Researcher: The target is a response regulator transcription factor from a Terasakiella species, possibly just one domain of the protein.

Target sequence: MIRPRILIVEDTQSIRMMAASIVETLGGKVVGVANDGIEAEEKFLKHKPDLTLLDIEMPNRNGIDTLSTLLNIQGDAKIVMLTAVGDISVAERCIRLGACGYLMKDFQSPEFKDGLKQLLDTA

Starting nanobody: EVQLVESGGGLVQAGGSLRLSCVASGIIKASNIMAWYRQPPGNERDWVATIMGELTVYADSVKGRFTVSRDNAKNTLYLQMNSLEPEDTATYYCWDMDRDIWGQGTLVTVSS

Backbone model:
């Protein structure tokens, strides 16, 4: 089975590292990381990932703007939003805008790991 | 631009140890996410370990046998490999994940 190629867009370094490590543990292949929407666009074009994990909350360019930018580059891009509890309504709006799903940023939970594994298996 | 150069590979008998080095041509901040990957002959690169600051995470296949560390004064990342097995045979690469820069690799061959 070819391992799906994953880009992670997250501004917090420790969260970015943990997400990358969990992706690798679950059988995905991390091809790049980005700390903001500008870097995300650059890495997306460079690596052409199968799946992008995109944080909704980023200080320089928010996740909704980044989602729109990546979908303008590739209309069928598979983008999954990373969200905090207070942002679920924003995550649901992202689904209407073309994101293929969302995951809560609770890396200790089995729900996060099971959800991510399912996304990796269908990427 | 930072360049990464791995060294320390070689031929070793099963059960043996090697220490790999990854030397950067520029400053690597402790906060940079650095990783070791390996590519067995005829296969894709597999993740080995990741380090950021004092945080380390290892692939299950190497946990307890491999230790990643760094020497900031020397801009060098290390991979200590103990209890080597023939399935550890691979070209080992270091990756500056944040800068998206790979080294050229160093070959480790573990004979039975």
């Amino acid at each position: 089975m070819i391992r799906p190629r994953i880009l992670i867009v997250e501004d917090t370094q420790s969260i970015r590292m943990m997400a990358a490590s969990i992706v690798e543990t679950l059988g995905g292949k991390v091809v790049g990381v980005a700390n903001d929407g500008i870097e995300a666009e650059e890495k997306f074009l460079k690596h052409k990932p199968d799946l992008t994990l995109l944080d909704i909350e980023m200080p320089n360019r928010n996740g909704i703007d980044t989602l729109s930018t990546l979908l303008n580059i590739q209309g069928d891009a598979k983008i999954v939003m990373l969200t905090a509890v207070g942002d679920i309504s924003v995550a649901e709006r992202c689904i209407r805008l073309g994101a293929c799903g969302y995951l809560m940023k609770d890396f200790q939970s089995p729900e996060f790991k099971d959800g991510l594994k399912q996304l990796l298996d269908t990427a | 631009e930072v360049q990464l150069v791995e060294s320390g590979g070689g031929l070793v008998q099963a059960g043996g140890s090697l220490r790999l080095s990854c030397v950067a041509s520029g400053i690597i901040k402790a906060s940079n996410i650095m990783a070791w990957y390996r590519q067995p002959p005829g296969n894709e690169r597999d993740w080995v370990a990741t380090i950021m600051g004092e945080l380390t995470v290892y692939a299950d296949s190497v946990k307890g046998r491999f230790t990643v560390s760094r020497d900031n004064a020397k801009n060098t990342l290390y991979l200590q490999m103990n209890s080597l097995e023939p399935e550890d045979t691979a070209t080992y690469y270091c990756w500056d994940m944040d800068r998206d820069i790979w080294g050229q690799g160093t070959l480790v061959t573990v004979s039975s």

Modeller: Every structure and every effect on binding described here comes from computation rather than experiment.

Researcher: Numbering sequentially along each chain, the first mutant changes methionine 97 to leucine and aspartate 98 to asparagine in CDR3. Met97 packs against target Val33, and Asp98 forms a salt bridge with target Arg16. What happens?

Modeller: The pair is predicted to diminish binding sharply, leaving no reliable binding pose. Asparagine lacks the charge for the bridge and leucine branches where methionine is flexible, so either could be responsible. The starting design remains our reference.

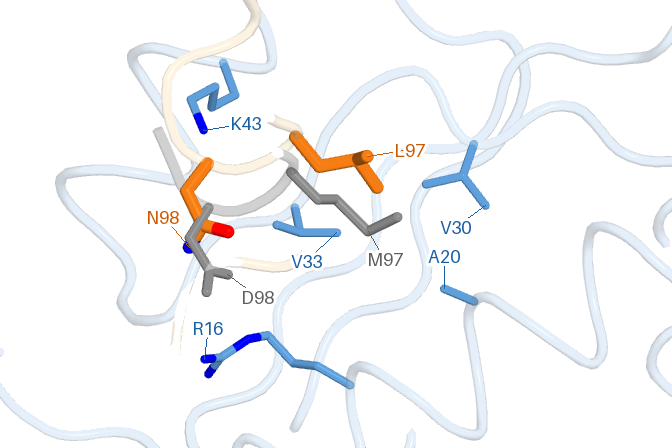
Methionine 97 to leucine and aspartate 98 to asparagine near target Arg16 and Val33, with old side chains gray, new ones orange and target residues blue. In every panel, a dashed line is a polar contact in that particular model; some don't hold up in repeat predictions, and the text doesn't count them.

Researcher: What about serine 31 to alanine in CDR1, with methionine 52 to histidine in CDR2? Ser31 grazes target Gln13, while Met52 lies against target Gln13, Ser14 and Met17.

Modeller: Together they are predicted to diminish binding. His52 keeps the same neighbours, and both binder Asp98 and the Ala31 backbone gain hydrogen bonds to Gln13. A polar ring may suit the greasy Met17 poorly, though the two mutations can't be separated.

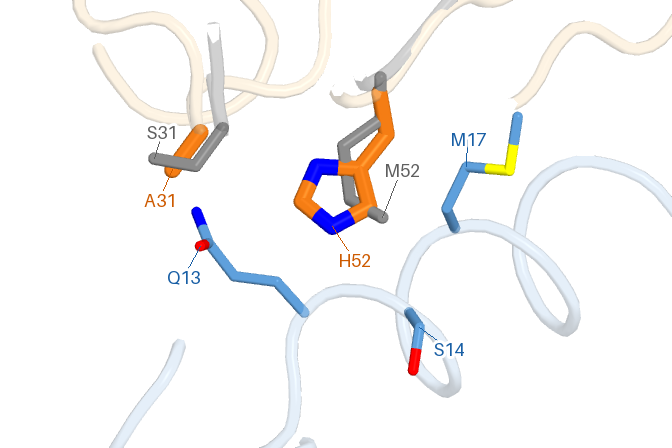
Serine 31 to alanine and methionine 52 to histidine beside target Gln13, Ser14 and Met17.

Researcher: Suppose we change only aspartate 98 to asparagine, at the bridge to target Arg16.

Modeller: That is predicted to diminish binding, though less than the first mutant. Asn98 hydrogen-bonds to target Gln13 and binder Asp100 picks up target Lys43, but neither seems to replace the lost charge pair. The comparison suggests that Leu97 added to the earlier loss.

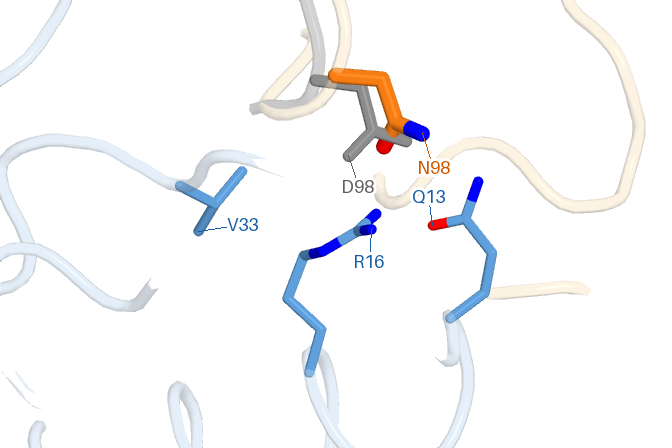
Aspartate 98 to asparagine near target Gln13 and Arg16.

Researcher: Ile33 in CDR1 rests on target Arg16 and Met17. How does isoleucine 33 to valine fare?

Modeller: It is predicted to diminish binding greatly. Valine still touches Met17 but no longer reaches Arg16, so isoleucine's one extra carbon probably completes the packing.

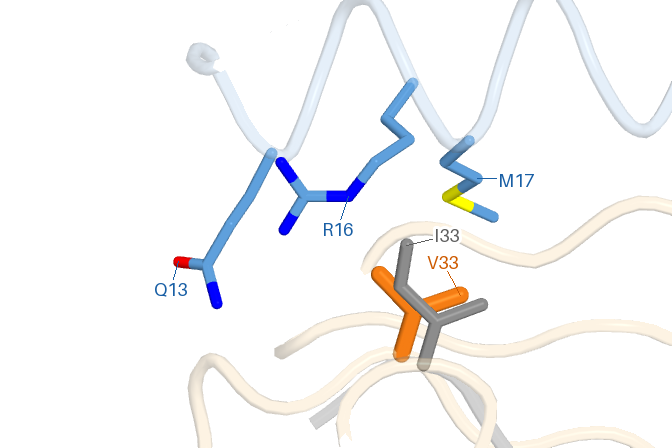
Isoleucine 33 to valine beside target Arg16 and Met17.

Researcher: Take isoleucine 51 to arginine with aspartate 100 to glycine. Ile51 in CDR2 only brushes target Met17. Asp100 in CDR3 has a salt bridge to target Lys46 and a hydrogen bond to target His47.

Modeller: This combination is predicted to diminish binding severely, with no dependable pose. Glycine can make neither side-chain interaction, and arginine may disturb CDR2, but their shares of the loss are unknown.

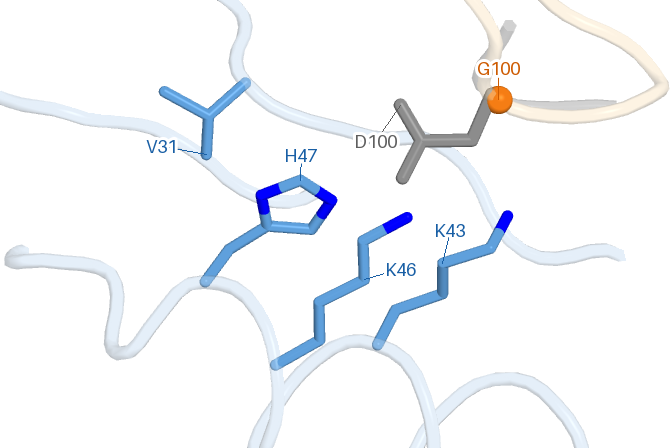
Aspartate 100 to glycine, overlaid on the reference pose near target Lys43, Lys46 and His47.

Researcher: And methionine 97 to phenylalanine, where the binder meets target Val33?

Modeller: The mutation is predicted to diminish binding steeply, and the complex becomes too uncertain to assign contacts. This spot may need a slender, flexible chain, which would also fit the result with leucine.

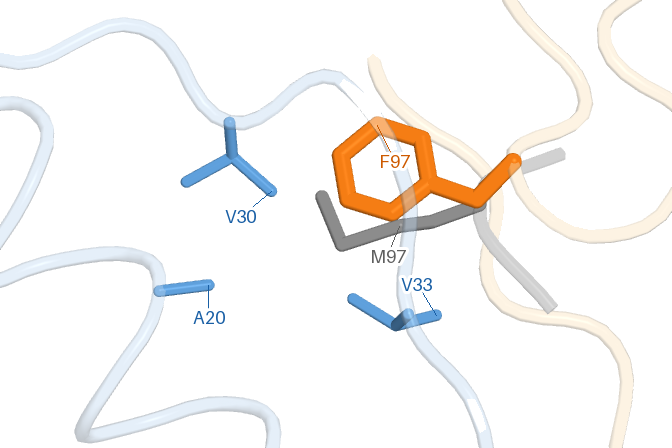
Methionine 97 to phenylalanine near target Ala20, Val30 and Val33.

Researcher: In CDR1, consider serine 31 to phenylalanine and isoleucine 33 to phenylalanine. The serine skims target Gln13, and the isoleucine sits on target Arg16 and Met17.

Modeller: These are predicted to diminish binding heavily, and no convincing pose emerges. Two large rings may crowd the target helix, though I can't single out either.

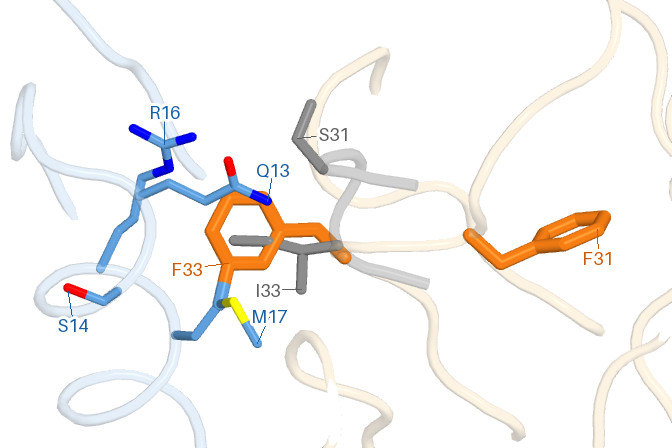
Serine 31 and isoleucine 33, each to phenylalanine, near target Gln13, Arg16 and Met17.

Researcher: In CDR2, take methionine 52 to leucine and glutamate 54 to aspartate. Met52 covers target Gln13, Ser14 and Met17, while Glu54 has no lasting contact.

Modeller: This mutant is predicted to boost binding and becomes the reference, with both mutations carried forward. Leu52 covers the same residues, Asp54 stays clear of the target, and binder Asp98 gains a hydrogen bond to Gln13. Leucine may fit more snugly while staying nonpolar, but the aspartate could also contribute.

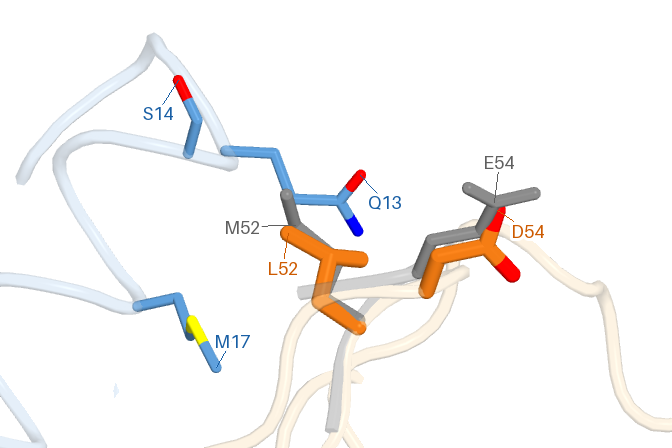
Methionine 52 to leucine and glutamate 54 to aspartate, with target Gln13, Ser14 and Met17.

Researcher: From there, what about threonine 50 to arginine and leucine 52 to phenylalanine? Both CDR2 residues touch target Met17, and Leu52 also meets Gln13 and Ser14.

Modeller: They are predicted to diminish binding drastically, without a trustworthy pose. Both add bulk around Met17, and arginine brings a charge to that nonpolar side chain, so either may interfere.

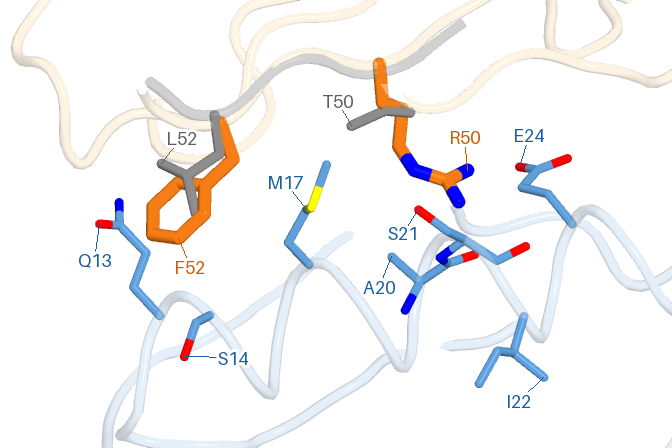
Threonine 50 to arginine and leucine 52 to phenylalanine, overlaid on the reference pose near target Gln13, Met17 and Ser21.

Researcher: In this reference, binder Asp100 touches target Lys43 as well as Lys46 and His47. What does aspartate 100 to tyrosine do?

Modeller: It is predicted to diminish binding by a wide margin, and the binder's placement becomes unclear. A bulky, neutral ring is probably a poor substitute for a small acid beside two lysines.

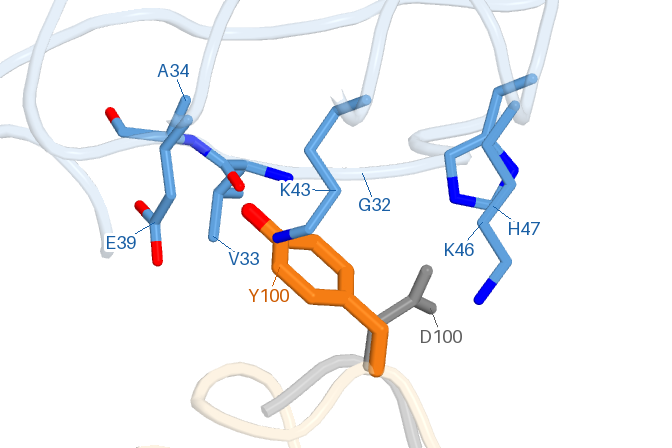
Aspartate 100 to tyrosine, overlaid on the reference pose near target Lys43, Lys46 and His47.

Researcher: How about leucine 52 to tyrosine, against target Gln13, Ser14 and Met17?

Modeller: Tyrosine is predicted to diminish binding strongly. It touches the same three residues, so the contacts don't explain the loss. Its shape or its hydroxyl may be awkward here.

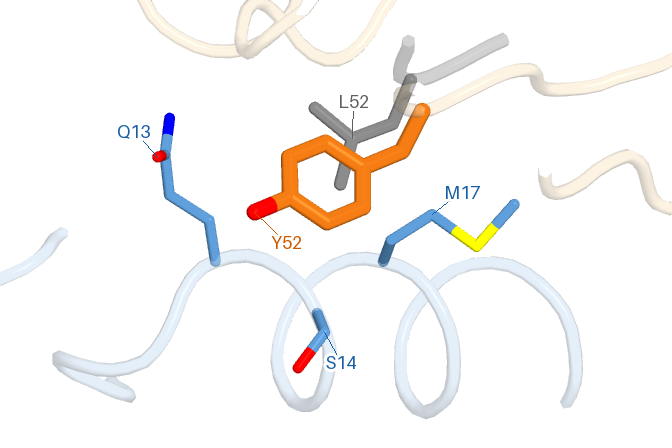
Leucine 52 to tyrosine beside target Gln13, Ser14 and Met17.

Researcher: And isoleucine 33 to proline, at the contact with target Arg16 and Met17?

Modeller: Proline is predicted to diminish binding severely, leaving no credible pose. It has less reach than isoleucine and constrains the backbone, which may distort the end of CDR1.

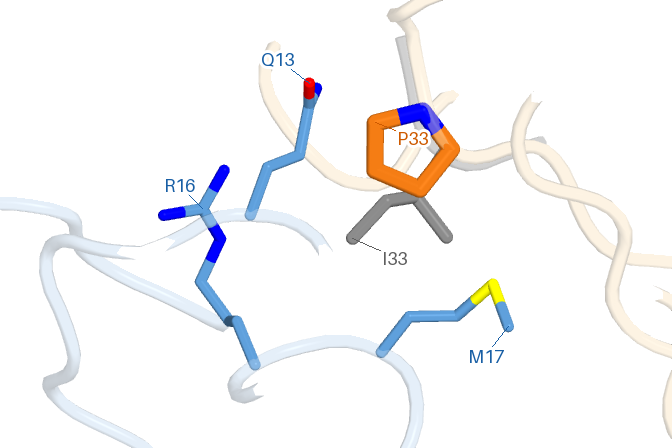
Isoleucine 33 to proline near target Gln13, Arg16 and Met17.

Researcher: Consider aspartate 100 to glutamine, facing target Lys43, Lys46 and His47.

Modeller: This is predicted to diminish binding greatly, and the pose is unresolved. Glutamine can hydrogen-bond but cannot form a salt bridge. Glycine and tyrosine are neutral too, so the negative charge is probably what matters.

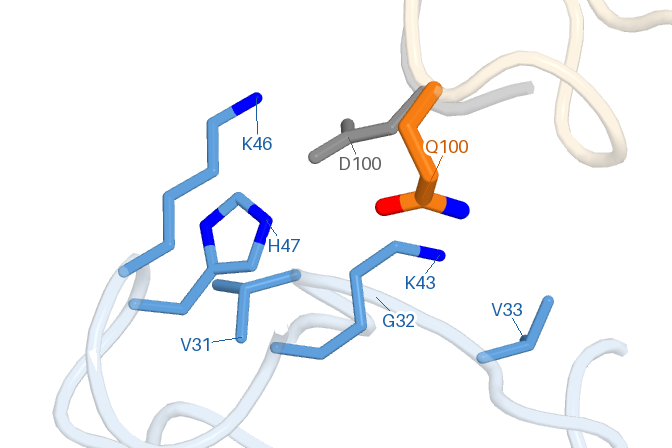
Aspartate 100 to glutamine, overlaid on the reference pose near target Lys43, Lys46 and His47.

Researcher: What of isoleucine 33 to phenylalanine with valine 57 to alanine? Ile33 lies on target Arg16 and Met17, and Val57 in CDR2 on target Ser21.

Modeller: The two are predicted to diminish binding. Phe33 keeps both contacts and adds target Val33, but Ala57 only skims Met17 and Ser21, and binder Asp98 loses its hydrogen bond to target Gln13. A ring can apparently fit at 33, though either mutation could account for the decline.

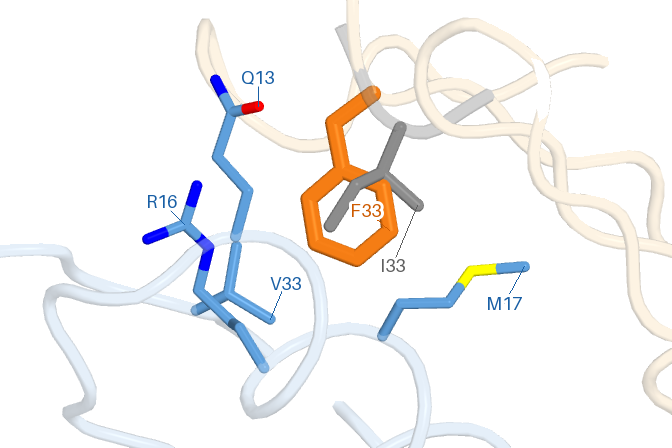
Isoleucine 33 to phenylalanine among target Gln13, Arg16, Met17 and Val33.

Researcher: Take leucine 55 to tyrosine and aspartate 98 to glycine. Leu55 in CDR2 lightly touches target Met17 in this reference, while Asp98 engages target Gln13 and Arg16.

Modeller: That pairing is predicted to diminish binding sharply, with no reliable pose. Glycine removes the charge that the asparagine mutant suggests is useful, and may loosen CDR3. The tyrosine's own effect is unknown.

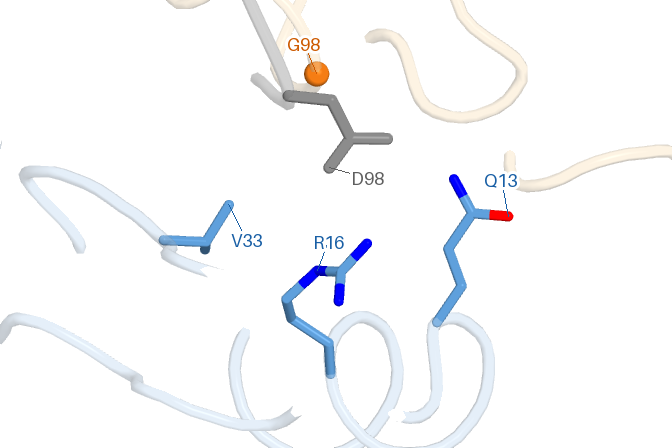
Aspartate 98 to glycine, overlaid on the reference pose near target Gln13 and Arg16.

Researcher: What does leucine 52 to phenylalanine do alone, on target Gln13, Ser14 and Met17?

Modeller: Even alone, it is predicted to diminish binding greatly, despite unchanged neighbours. Phenylalanine has no hydroxyl, so ring shape is the likelier problem, consistent with the tyrosine and histidine mutants.

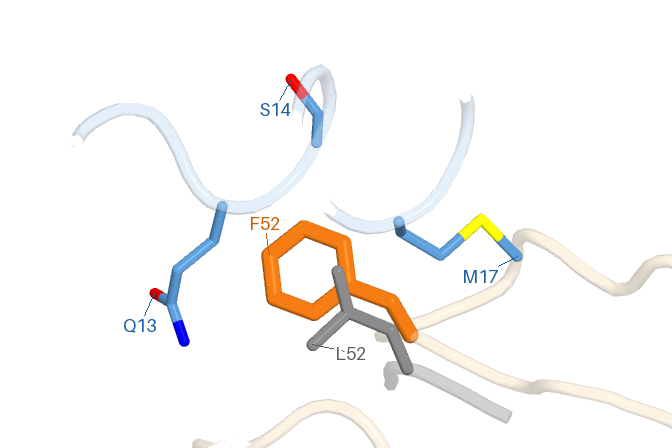
Leucine 52 to phenylalanine beside target Gln13, Ser14 and Met17.

Researcher: And lysine 29 to isoleucine in the binder's CDR1? That lysine has no persistent contact with the target.

Modeller: The change is predicted to boost binding, and this mutant becomes the reference. Ile29 makes no steady contact either, so any benefit is presumably indirect, perhaps through the shape of the loop.

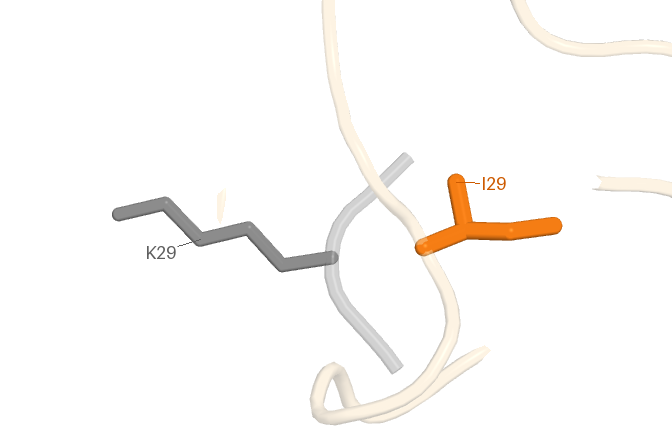
Lysine 29 to isoleucine, with no target residue close enough to be drawn.

Researcher: Which design is best overall?

Modeller: The one carrying lysine 29 to isoleucine, methionine 52 to leucine and glutamate 54 to aspartate. Together these are predicted to boost binding greatly over the start, with a confidently modelled interface.

Final sequence: EVQLVESGGGLVQAGGSLRLSCVASGIIIASNIMAWYRQPPGNERDWVATILGDLTVYADSVKGRFTVSRDNAKNTLYLQMNSLEPEDTATYYCWDMDRDIWGQGTLVTVSS

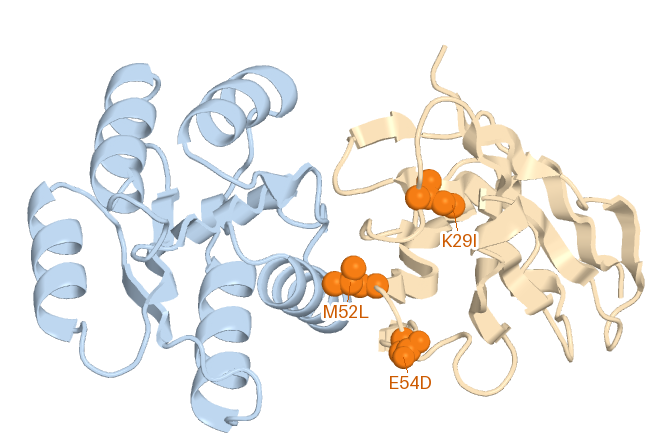
The final complex, target pale blue and binder pale orange, with side chains that differ from the start as orange spheres.

Researcher: So what does this target want from a binder?

Modeller: The predictions favor compact, mostly nonpolar side chains around target Met17, supplied by binder Ile33, Thr50, Leu52, Leu55 and Val57. Position 33 does best with isoleucine, which also reaches target Arg16, and 52 with an aliphatic chain. Binder Met97 suits target Ala20 and Val33, apparently through its flexibility. Acids are favored at 98 and 100, pairing with target Arg16 and Lys46.

Other contacts are modelled but untested by mutation. Binder Trp95 lies on target Val30 to Gly32, framework Tyr37 and Trp47 meet target Glu24, and framework Glu44 and Asp46 pair with target Lys29 and Arg3.

The predictions argue against rings at 52 or 97, valine or proline at 33, and neutral replacements for the aspartates at 98 and 100.